Reshaping a minibinder against a Paenibacillus TetR protein

A phenylalanine on one of the target's helices was the landmark of this site, with side chains from two binder helices gathered around its ring. The target was a Paenibacillus protein annotated as a transcriptional regulator with a TetR C-terminal domain of the Proteobacteria type, and the binder was an 84-residue minibinder. All structures and binding effects described here were computed predictions, not experimental findings.

Target sequence: MLLAVVEETSRAVLDMIKQGISDYLWEFEDLEQALVLFCEQFVASANGSSDYSALIRLVTMEAANLPASFLEKLDNATEEGIIRRFTEFGQNGLLDVPDPVMATKHFAALTFLLVFDQPIKAGNLEEEQTKRIISEGVRVFLCAYGKRTVQNENQLSN

Starting binder: SLSFLYELKDALQEVLDSGDDDDDSIEALEELERALQKIIDSGNANLNFKLFFFFKYYLRAFRKIGPDHPAMQEVSRIMADYFQ

The two are predicted to dock like this:
Amino acid sequence: MLLAVVEETSRAVLDMIKQGISDYLWEFEDLEQALVLFCEQFVASANGSSDYSALIRLVTMEAANLPASFLEKLDNATEEGIIRRFTEFGQNGLLDVPDPVMATKHFAALTFLLVFDQPIKAGNLEEEQTKRIISEGVRVFLCAYGKRTVQNENQLSN
Amino acid sequence: SLSFLYELKDALQEVLDSGDDDDDSIEALEELERALQKIIDSGNANLNFKLFFFFKYYLRAFRKIGPDHPAMQEVSRIMADYFQ
């Protein structure tokens, strides 16, 4: 029953993502810091997780026996939790997200994708560069999707 | 411990150098090779996180090319051996 084992392992990875959302994106004082910590902890957790390693192994062993729809769903699984949370942020007025699916794709591109694209760097500076990439990506994201302050249009003096 | 990455690269490059595949297969394999090269260039930094991204490219290539393509079989074997 190898499909069932792949499905159970996939659920474990999804639960880890849900835990990160619960740990960082439910209760916070500063949305920018919360998003930064979520990304940093996600990268750190992925690097230390045997569940990611087990999932990769099981799917590469069994990909020919898995339905194409399952492989597509697995490919998209990490975004689903974030999409749901960003939808809630829009409903709660924390973000301006008319399209939470697209906002999630932009968020991932500005953070996780750029961490993946990180060029070769000198030894111990890499963790600092990862943190800088994430921090800058979150700032750009919030420039586009963050709620403007309620300081209003009356403060137009430069 | 990074020897499997070079093993993967050799497998992909050998198939790409053969020139025998159709255009869609070549494009998918080149995308996968580019993702692999980025991981090789970064060394051990965030390796498992980067392998998760590589795995997404692997899934896309597998869906386009299929299980019977020699490159997909060899990549799948190397990855399964590393992660066991």

That landmark was target F116, met by binder A35, I39, K50, F53 and Y57. The binder's third helix ran across the site, from F49 among hydrophobic target side chains to R63 beside target L71 and E72. The loop before it supplied hydrogen bonds, and the fourth helix lay along the target from S53 to M61. Each mutant was made from the best design so far, called the working design, and compared with it.

Against the starting design, K56Q was predicted to give a better binder. The lysine, midway along the third helix, had formed a salt bridge with target D75 and a hydrogen bond to its backbone, whereas glutamine only grazed L74 and D75. Elsewhere, binder S42 reached target P119, and binder F52 exchanged target T78 for F42. This shift in packing may have been worth more than the charge pair. K56Q was kept.

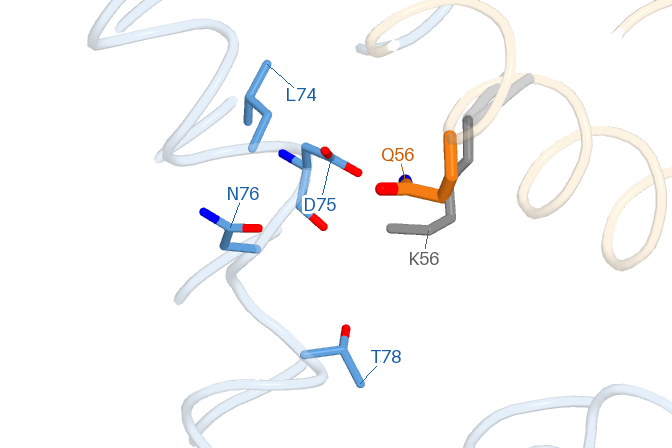
K56Q is shown with the old side chain in gray, the new one in orange, and target L74, D75, N76 and T78 in blue. The close-ups each come from a single predicted structure, whose polar contacts are dashed; the description keeps to bonds found in a majority of the models.

In the L51Y/F53Y/F62Q mutant, the predicted interaction was greatly weakened, and no reliable bound arrangement emerged. Binder F53 had rested against target F112, L113 and F116, and binder F62 against A63, A64 and L71, while L51 hardly reached target I56. Each change added polarity near a hydrophobic surface, a plausible cost, although none could be blamed individually. All were discarded.

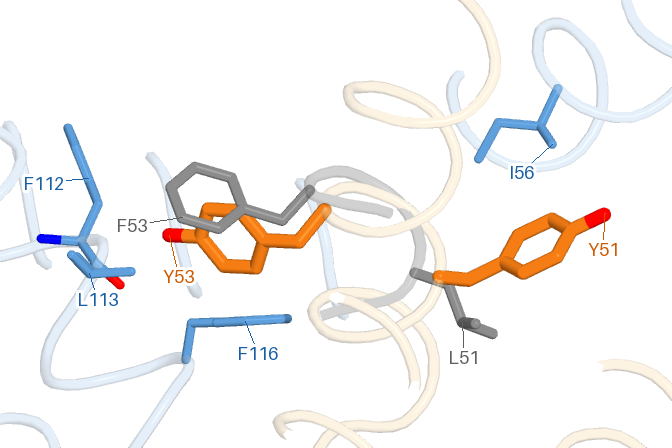
F53Y and L51Y are laid onto the earlier design's pose beside target I56, F112, L113 and F116.

With F83I, the binder's predicted affinity fell steeply. The phenylalanine at the end of the fourth helix had covered target S53, I56 and R57, and the mutant could not be placed with confidence. Isoleucine is also hydrophobic, so its branched shape was probably a poor substitute for a flat ring. F83 stayed.

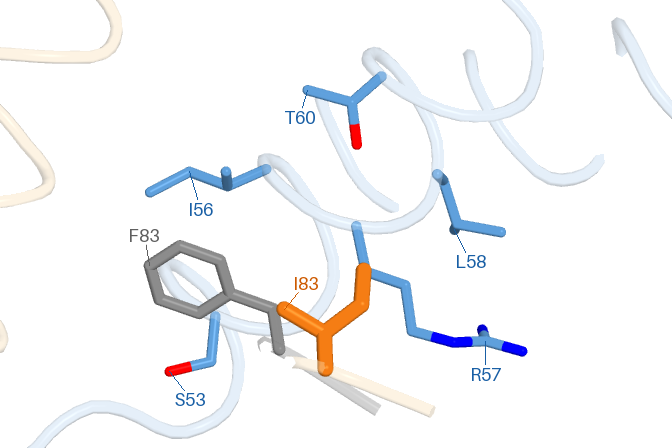
F83I is laid onto the earlier design's pose near target S53, I56 and R57.

When Y58V was introduced, binding was predicted to weaken greatly. The tyrosine had reached from the third helix to target T60, and with valine no convincing complex formed. The shorter side chain may have left a gap, and valine is also a weak helix former. The change was dropped.

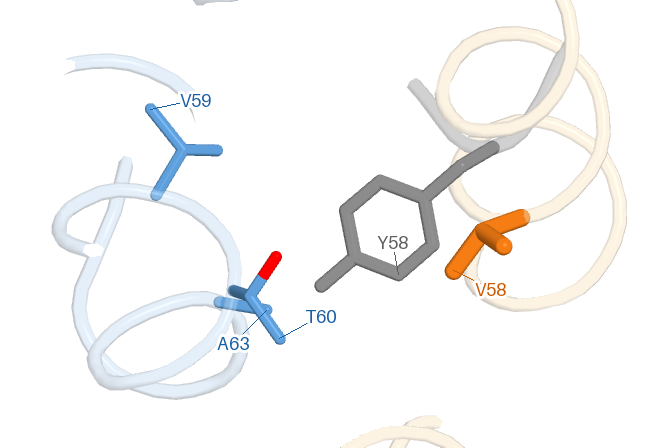
Y58V is shown with target V59, T60 and A63.

Against the working design, F52N/Q84K was predicted to make a far poorer binder, with no dependable position on the target. Binder F52 had nestled against target F42 and Y52, whereas the terminal Q84 only brushed R57. Removing a ring from an aromatic cluster seemed the likelier cause, but the changes were not separated. Neither was kept.

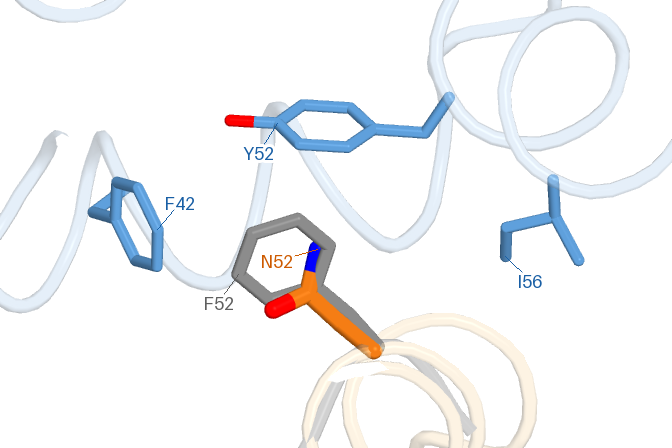
F52N is shown with target F42, Y52 and I56.

In the R63I mutant, the modelled interaction was strengthened. The arginine had lain against target L71 and E72 and, in the working design, paired with D75. Isoleucine gave up that salt bridge but retained the packing, while binder A35 and A80 picked up contacts with target F116 and T60, respectively. A compact nonpolar group apparently suited the leucine and the carbon stem of the glutamate. R63I joined K56Q in the working design.

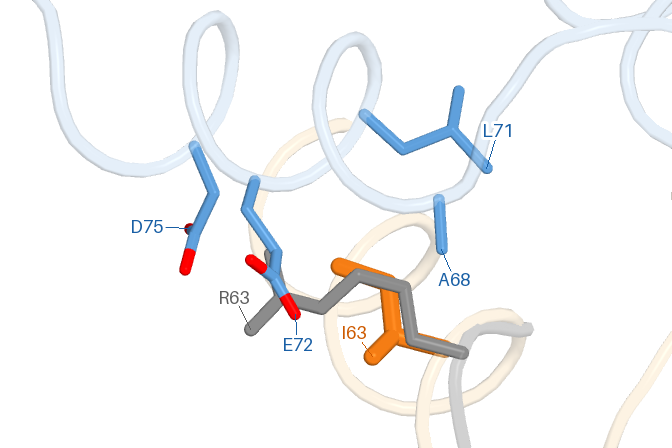
R63I is shown with target A68, L71, E72 and D75.

The binder was next modified by I63L/F83T, and its computed affinity dropped sharply. Leucine kept the contacts with target L71 and E72 and added A68. Threonine, however, held only target R57, losing S53 and I56, and nearby binder A80 lost its packing and backbone hydrogen bond to target T60. These losses pointed to the missing ring, in line with F83I, without clearing the leucine. The pair was set aside.

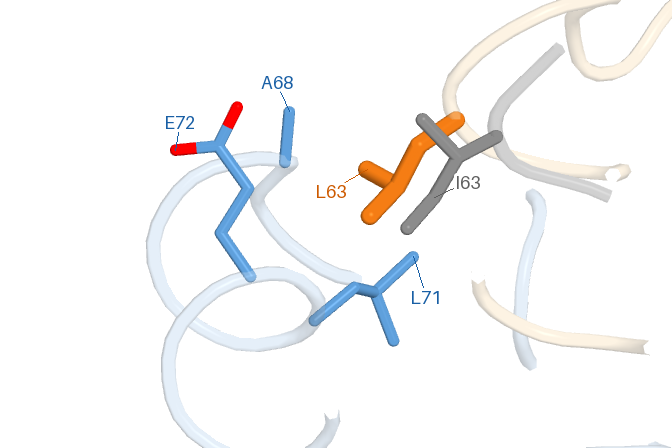
I63L is shown with target A68, L71 and E72.

Introducing L47K was predicted to weaken binding severely. At the start of the third helix, both leucine and lysine made only glancing contact with target N47. The neighboring binder N46, though, lost its packing and backbone hydrogen bond to target E126. The leucine may therefore have helped to position the adjoining loop, and it was retained.

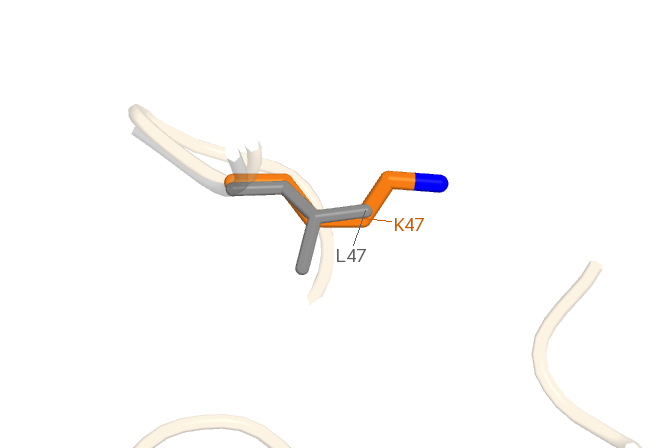
L47K is shown with no target residue close enough to be drawn.

Compared with the working design, N46A was predicted to leave a much poorer binder. This loop asparagine had formed hydrogen bonds with target N47 and T130, in addition to its contacts with E126. Alanine has no side-chain amide to make such bonds, which probably explained why the mutant found no settled binding position. N46 stayed.

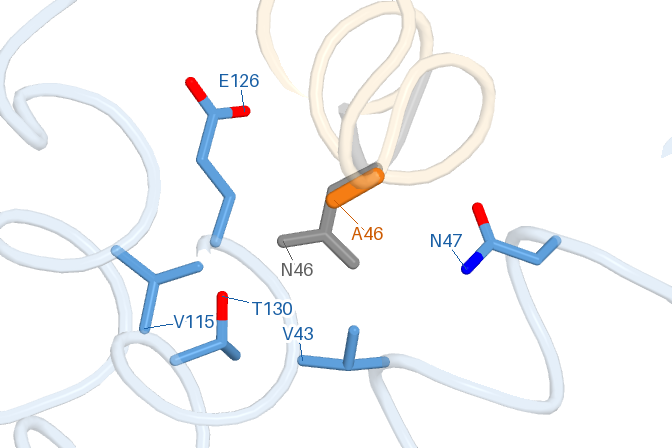
N46A is shown with target N47, E126 and T130 among the surrounding residues.

In the Q56Y mutant, the computed interaction was much weaker. Glutamine had skimmed target D75 and T78, and the larger tyrosine still only skimmed D75. Binder N48 gained a backbone hydrogen bond to target N47, but binder S42 and A45 lost target P119 and I120. The ring may have disturbed the binder's seating without finding useful packing of its own. Glutamine was retained.

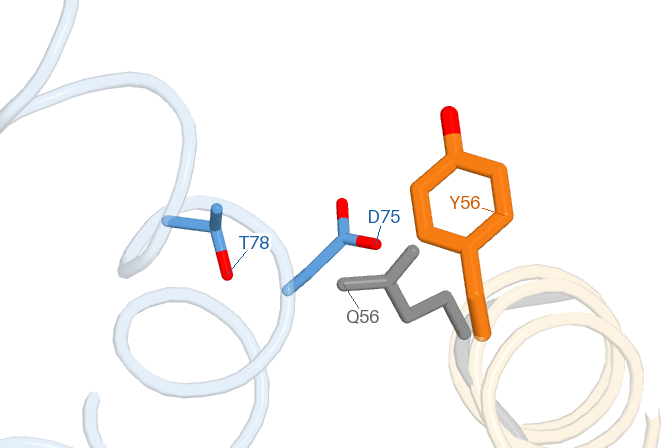
Q56Y is shown with target D75 and T78.

With F49M, predicted affinity fell a long way. The phenylalanine had occupied a pocket lined by target F42, V43, A46, F112, V115 and F116. Methionine preserved the backbone hydrogen bond to N47 but touched only V43 and V115 in the pocket, and the binder's second helix lost packing against target F116, D117 and P119. A flexible chain apparently could not fill this space as the ring had, and the change was rejected.

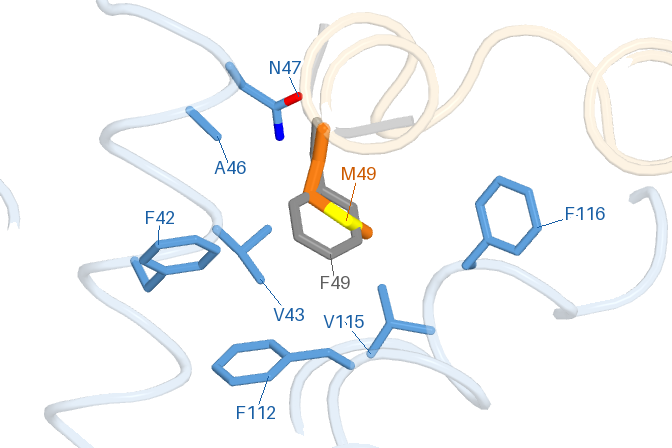
F49M is shown with target F42, V43, A46, N47, F112, V115 and F116.

When F83H was introduced, binding was predicted to improve. Histidine remained against target I56 and R57, although it no longer met S53 and binder A80 lost its packing with target T60. The contacts alone did not explain the gain. Unlike isoleucine or threonine, histidine keeps a flat ring, and its greater polarity may have suited a position beside an arginine. F83H was carried forward.

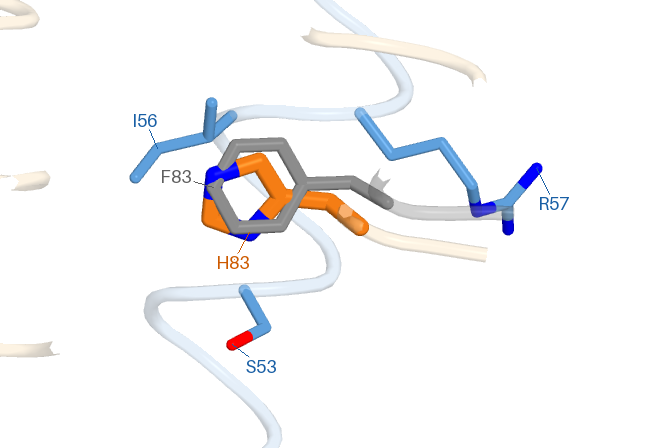
F83H is shown with target S53, I56 and R57.

Against the updated working design, A45M was expected to give a far poorer binder. The loop alanine had fitted against target I120 and E126, and the methionine mutant yielded no trustworthy complex. There was probably room for little more than a methyl group beside the hydrogen bonds of binder N46. Alanine stayed.

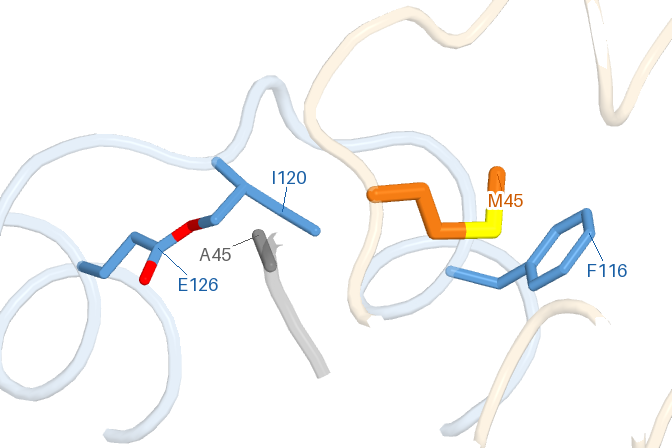
A45M is shown with target F116, I120 and E126.

In the L12I/H69N mutant, the predicted interaction grew stronger. Position 12 lay in the binder's first helix and position 69 in the loop before the fourth, and neither touched the target consistently before or after. Yet binder A80 regained target T60, and binder H83 reached S53. An indirect adjustment of the fourth helix was plausible, though it could not be assigned to either change. Both were kept.

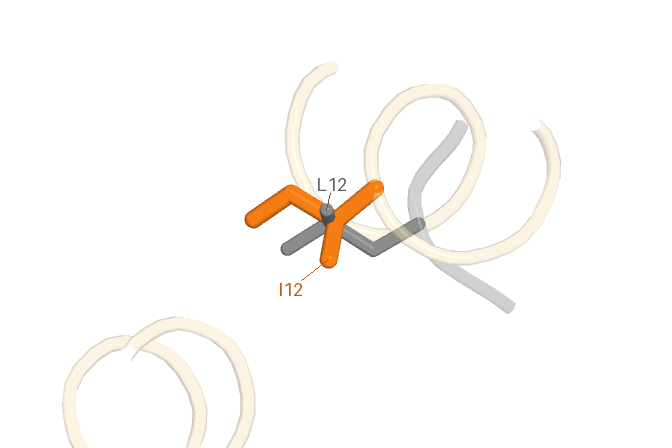
L12I is shown with no target residue near enough to appear.

With F53I, the binder's predicted affinity held roughly steady. The phenylalanine had spanned target F112, L113 and F116, whereas isoleucine met only F116, and binder S42 regained target P119. A nonpolar contact with F116 seemed sufficient from this position, even without a ring. Offering no clear advantage, this mutant did not replace the working design.

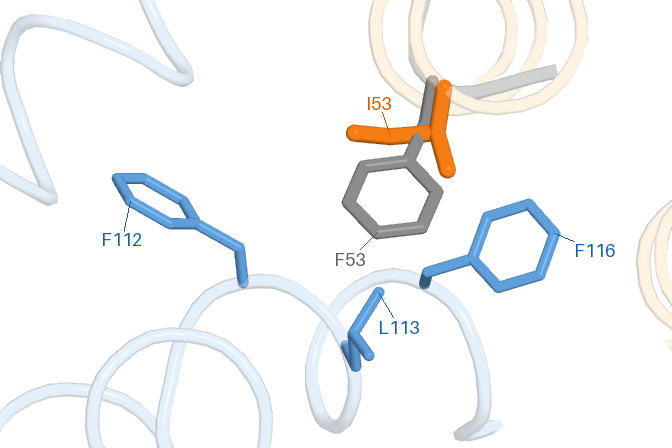
F53I is shown with target F112, L113 and F116.

Once Y57M/Y58L/H83F was introduced, modelled binding weakened greatly. Binder position 57 had no lasting target contact with either side chain, and phenylalanine at 83 met target S53, I56 and R57 just as histidine had. Leucine at 58 scarcely reached target T60, while binder L59 and F62 lost L71, and F62 also lost A64. The result echoed Y58V, but the mutant also reversed a favorable change, so the cause remained uncertain. None of these changes was kept.

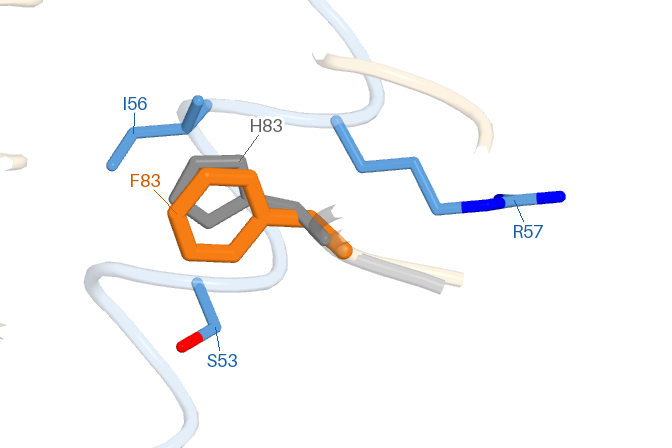
H83F is shown with target S53, I56 and R57.

Relative to the working design, A35N/N46P was predicted to be a much poorer binder, and its placement on the target was unresolved. In the second helix, asparagine put a polar group where alanine had touched target F116. In the loop, proline removed the side chain that bonded to target N47 and T130 and constrained a backbone that had bonded to E126. N46A suggested that losing the asparagine could have been enough. Both changes were discarded.

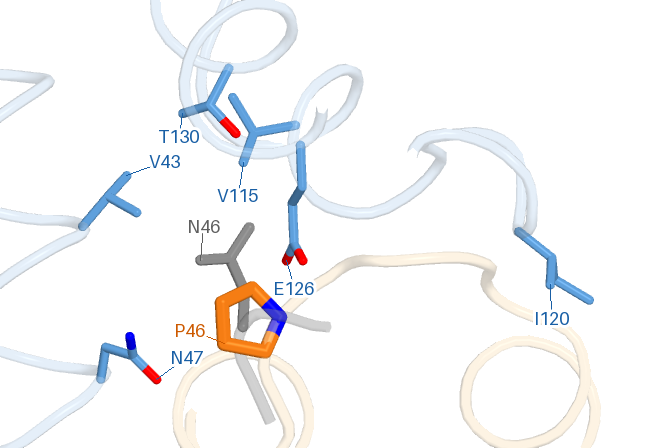
N46P is shown with nearby target residues including N47, E126 and T130.

In the V15T/N48R/F53I mutant, the predicted interaction was strengthened. Arginine at 48, early in the third helix, preserved the asparagine's packing against target N47 and the hydrogen bond to its backbone, and added bonds to the backbone of target S49 and to S53. Binder I53 again met only F116, and position 15 had no stable target contact before or after. Binder S42 gained target P119 as A35 lost F116. Since F53I alone had been about neutral, arginine's long reach to polar partners was the most plausible benefit, although V15T could have contributed. All three changes were kept.

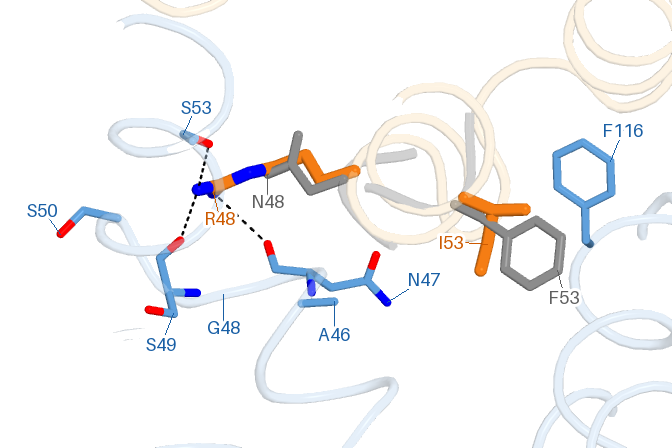
N48R and F53I are shown with target residues including N47, S49, S53 and F116.

The best design overall was L12I/V15T/N48R/F53I/K56Q/R63I/H69N/F83H. It was predicted to bind far better than the starting design, with a confidently modelled interface.

Final binder: SLSFLYELKDAIQETLDSGDDDDDSIEALEELERALQKIIDSGNANLRFKLFIFFQYYLRAFIKIGPDNPAMQEVSRIMADYHQ

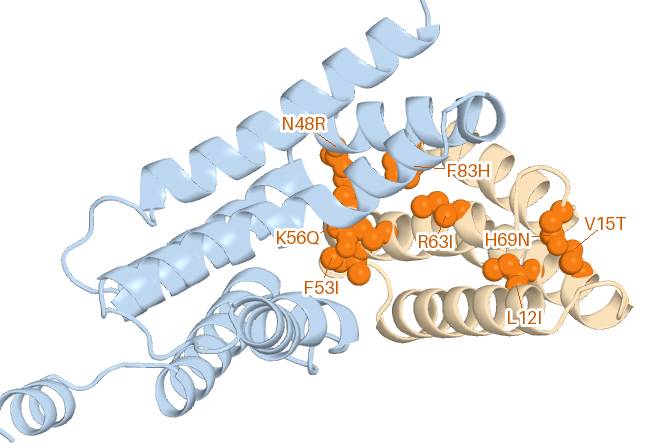
The whole final complex is shown with the target in pale blue, the binder in pale orange, and side chains that differ from the start as orange spheres.

For this target, the predictions favored a third helix with a largely aromatic face. Binder F49 filled the pocket around target F42 and F112, and Y58 met target T60, with smaller or more flexible replacements faring badly at both. Binder F52 and F62 extended that face, although they were changed only in combination. Isoleucine sufficed at binder position 53 against target F116, and was preferred to arginine at 63 against L71 and E72. At binder position 83, a flat ring, preferably histidine, suited target I56 and R57.

Around that face, the predictions favored a small alanine at binder position 45, a hydrogen-bonding asparagine at 46, leucine at 47, probably arginine at 48, and a neutral glutamine at 56. Salt bridges to target D75 from positions 56 and 63 were dispensable, though binder R60 supplied one in the final complex. The changes to avoid were added bulk at 45 or 56, lysine at 47, loss of the amide at 46, and loss of the rings at 49, 58 or 83, even when the replacement was hydrophobic.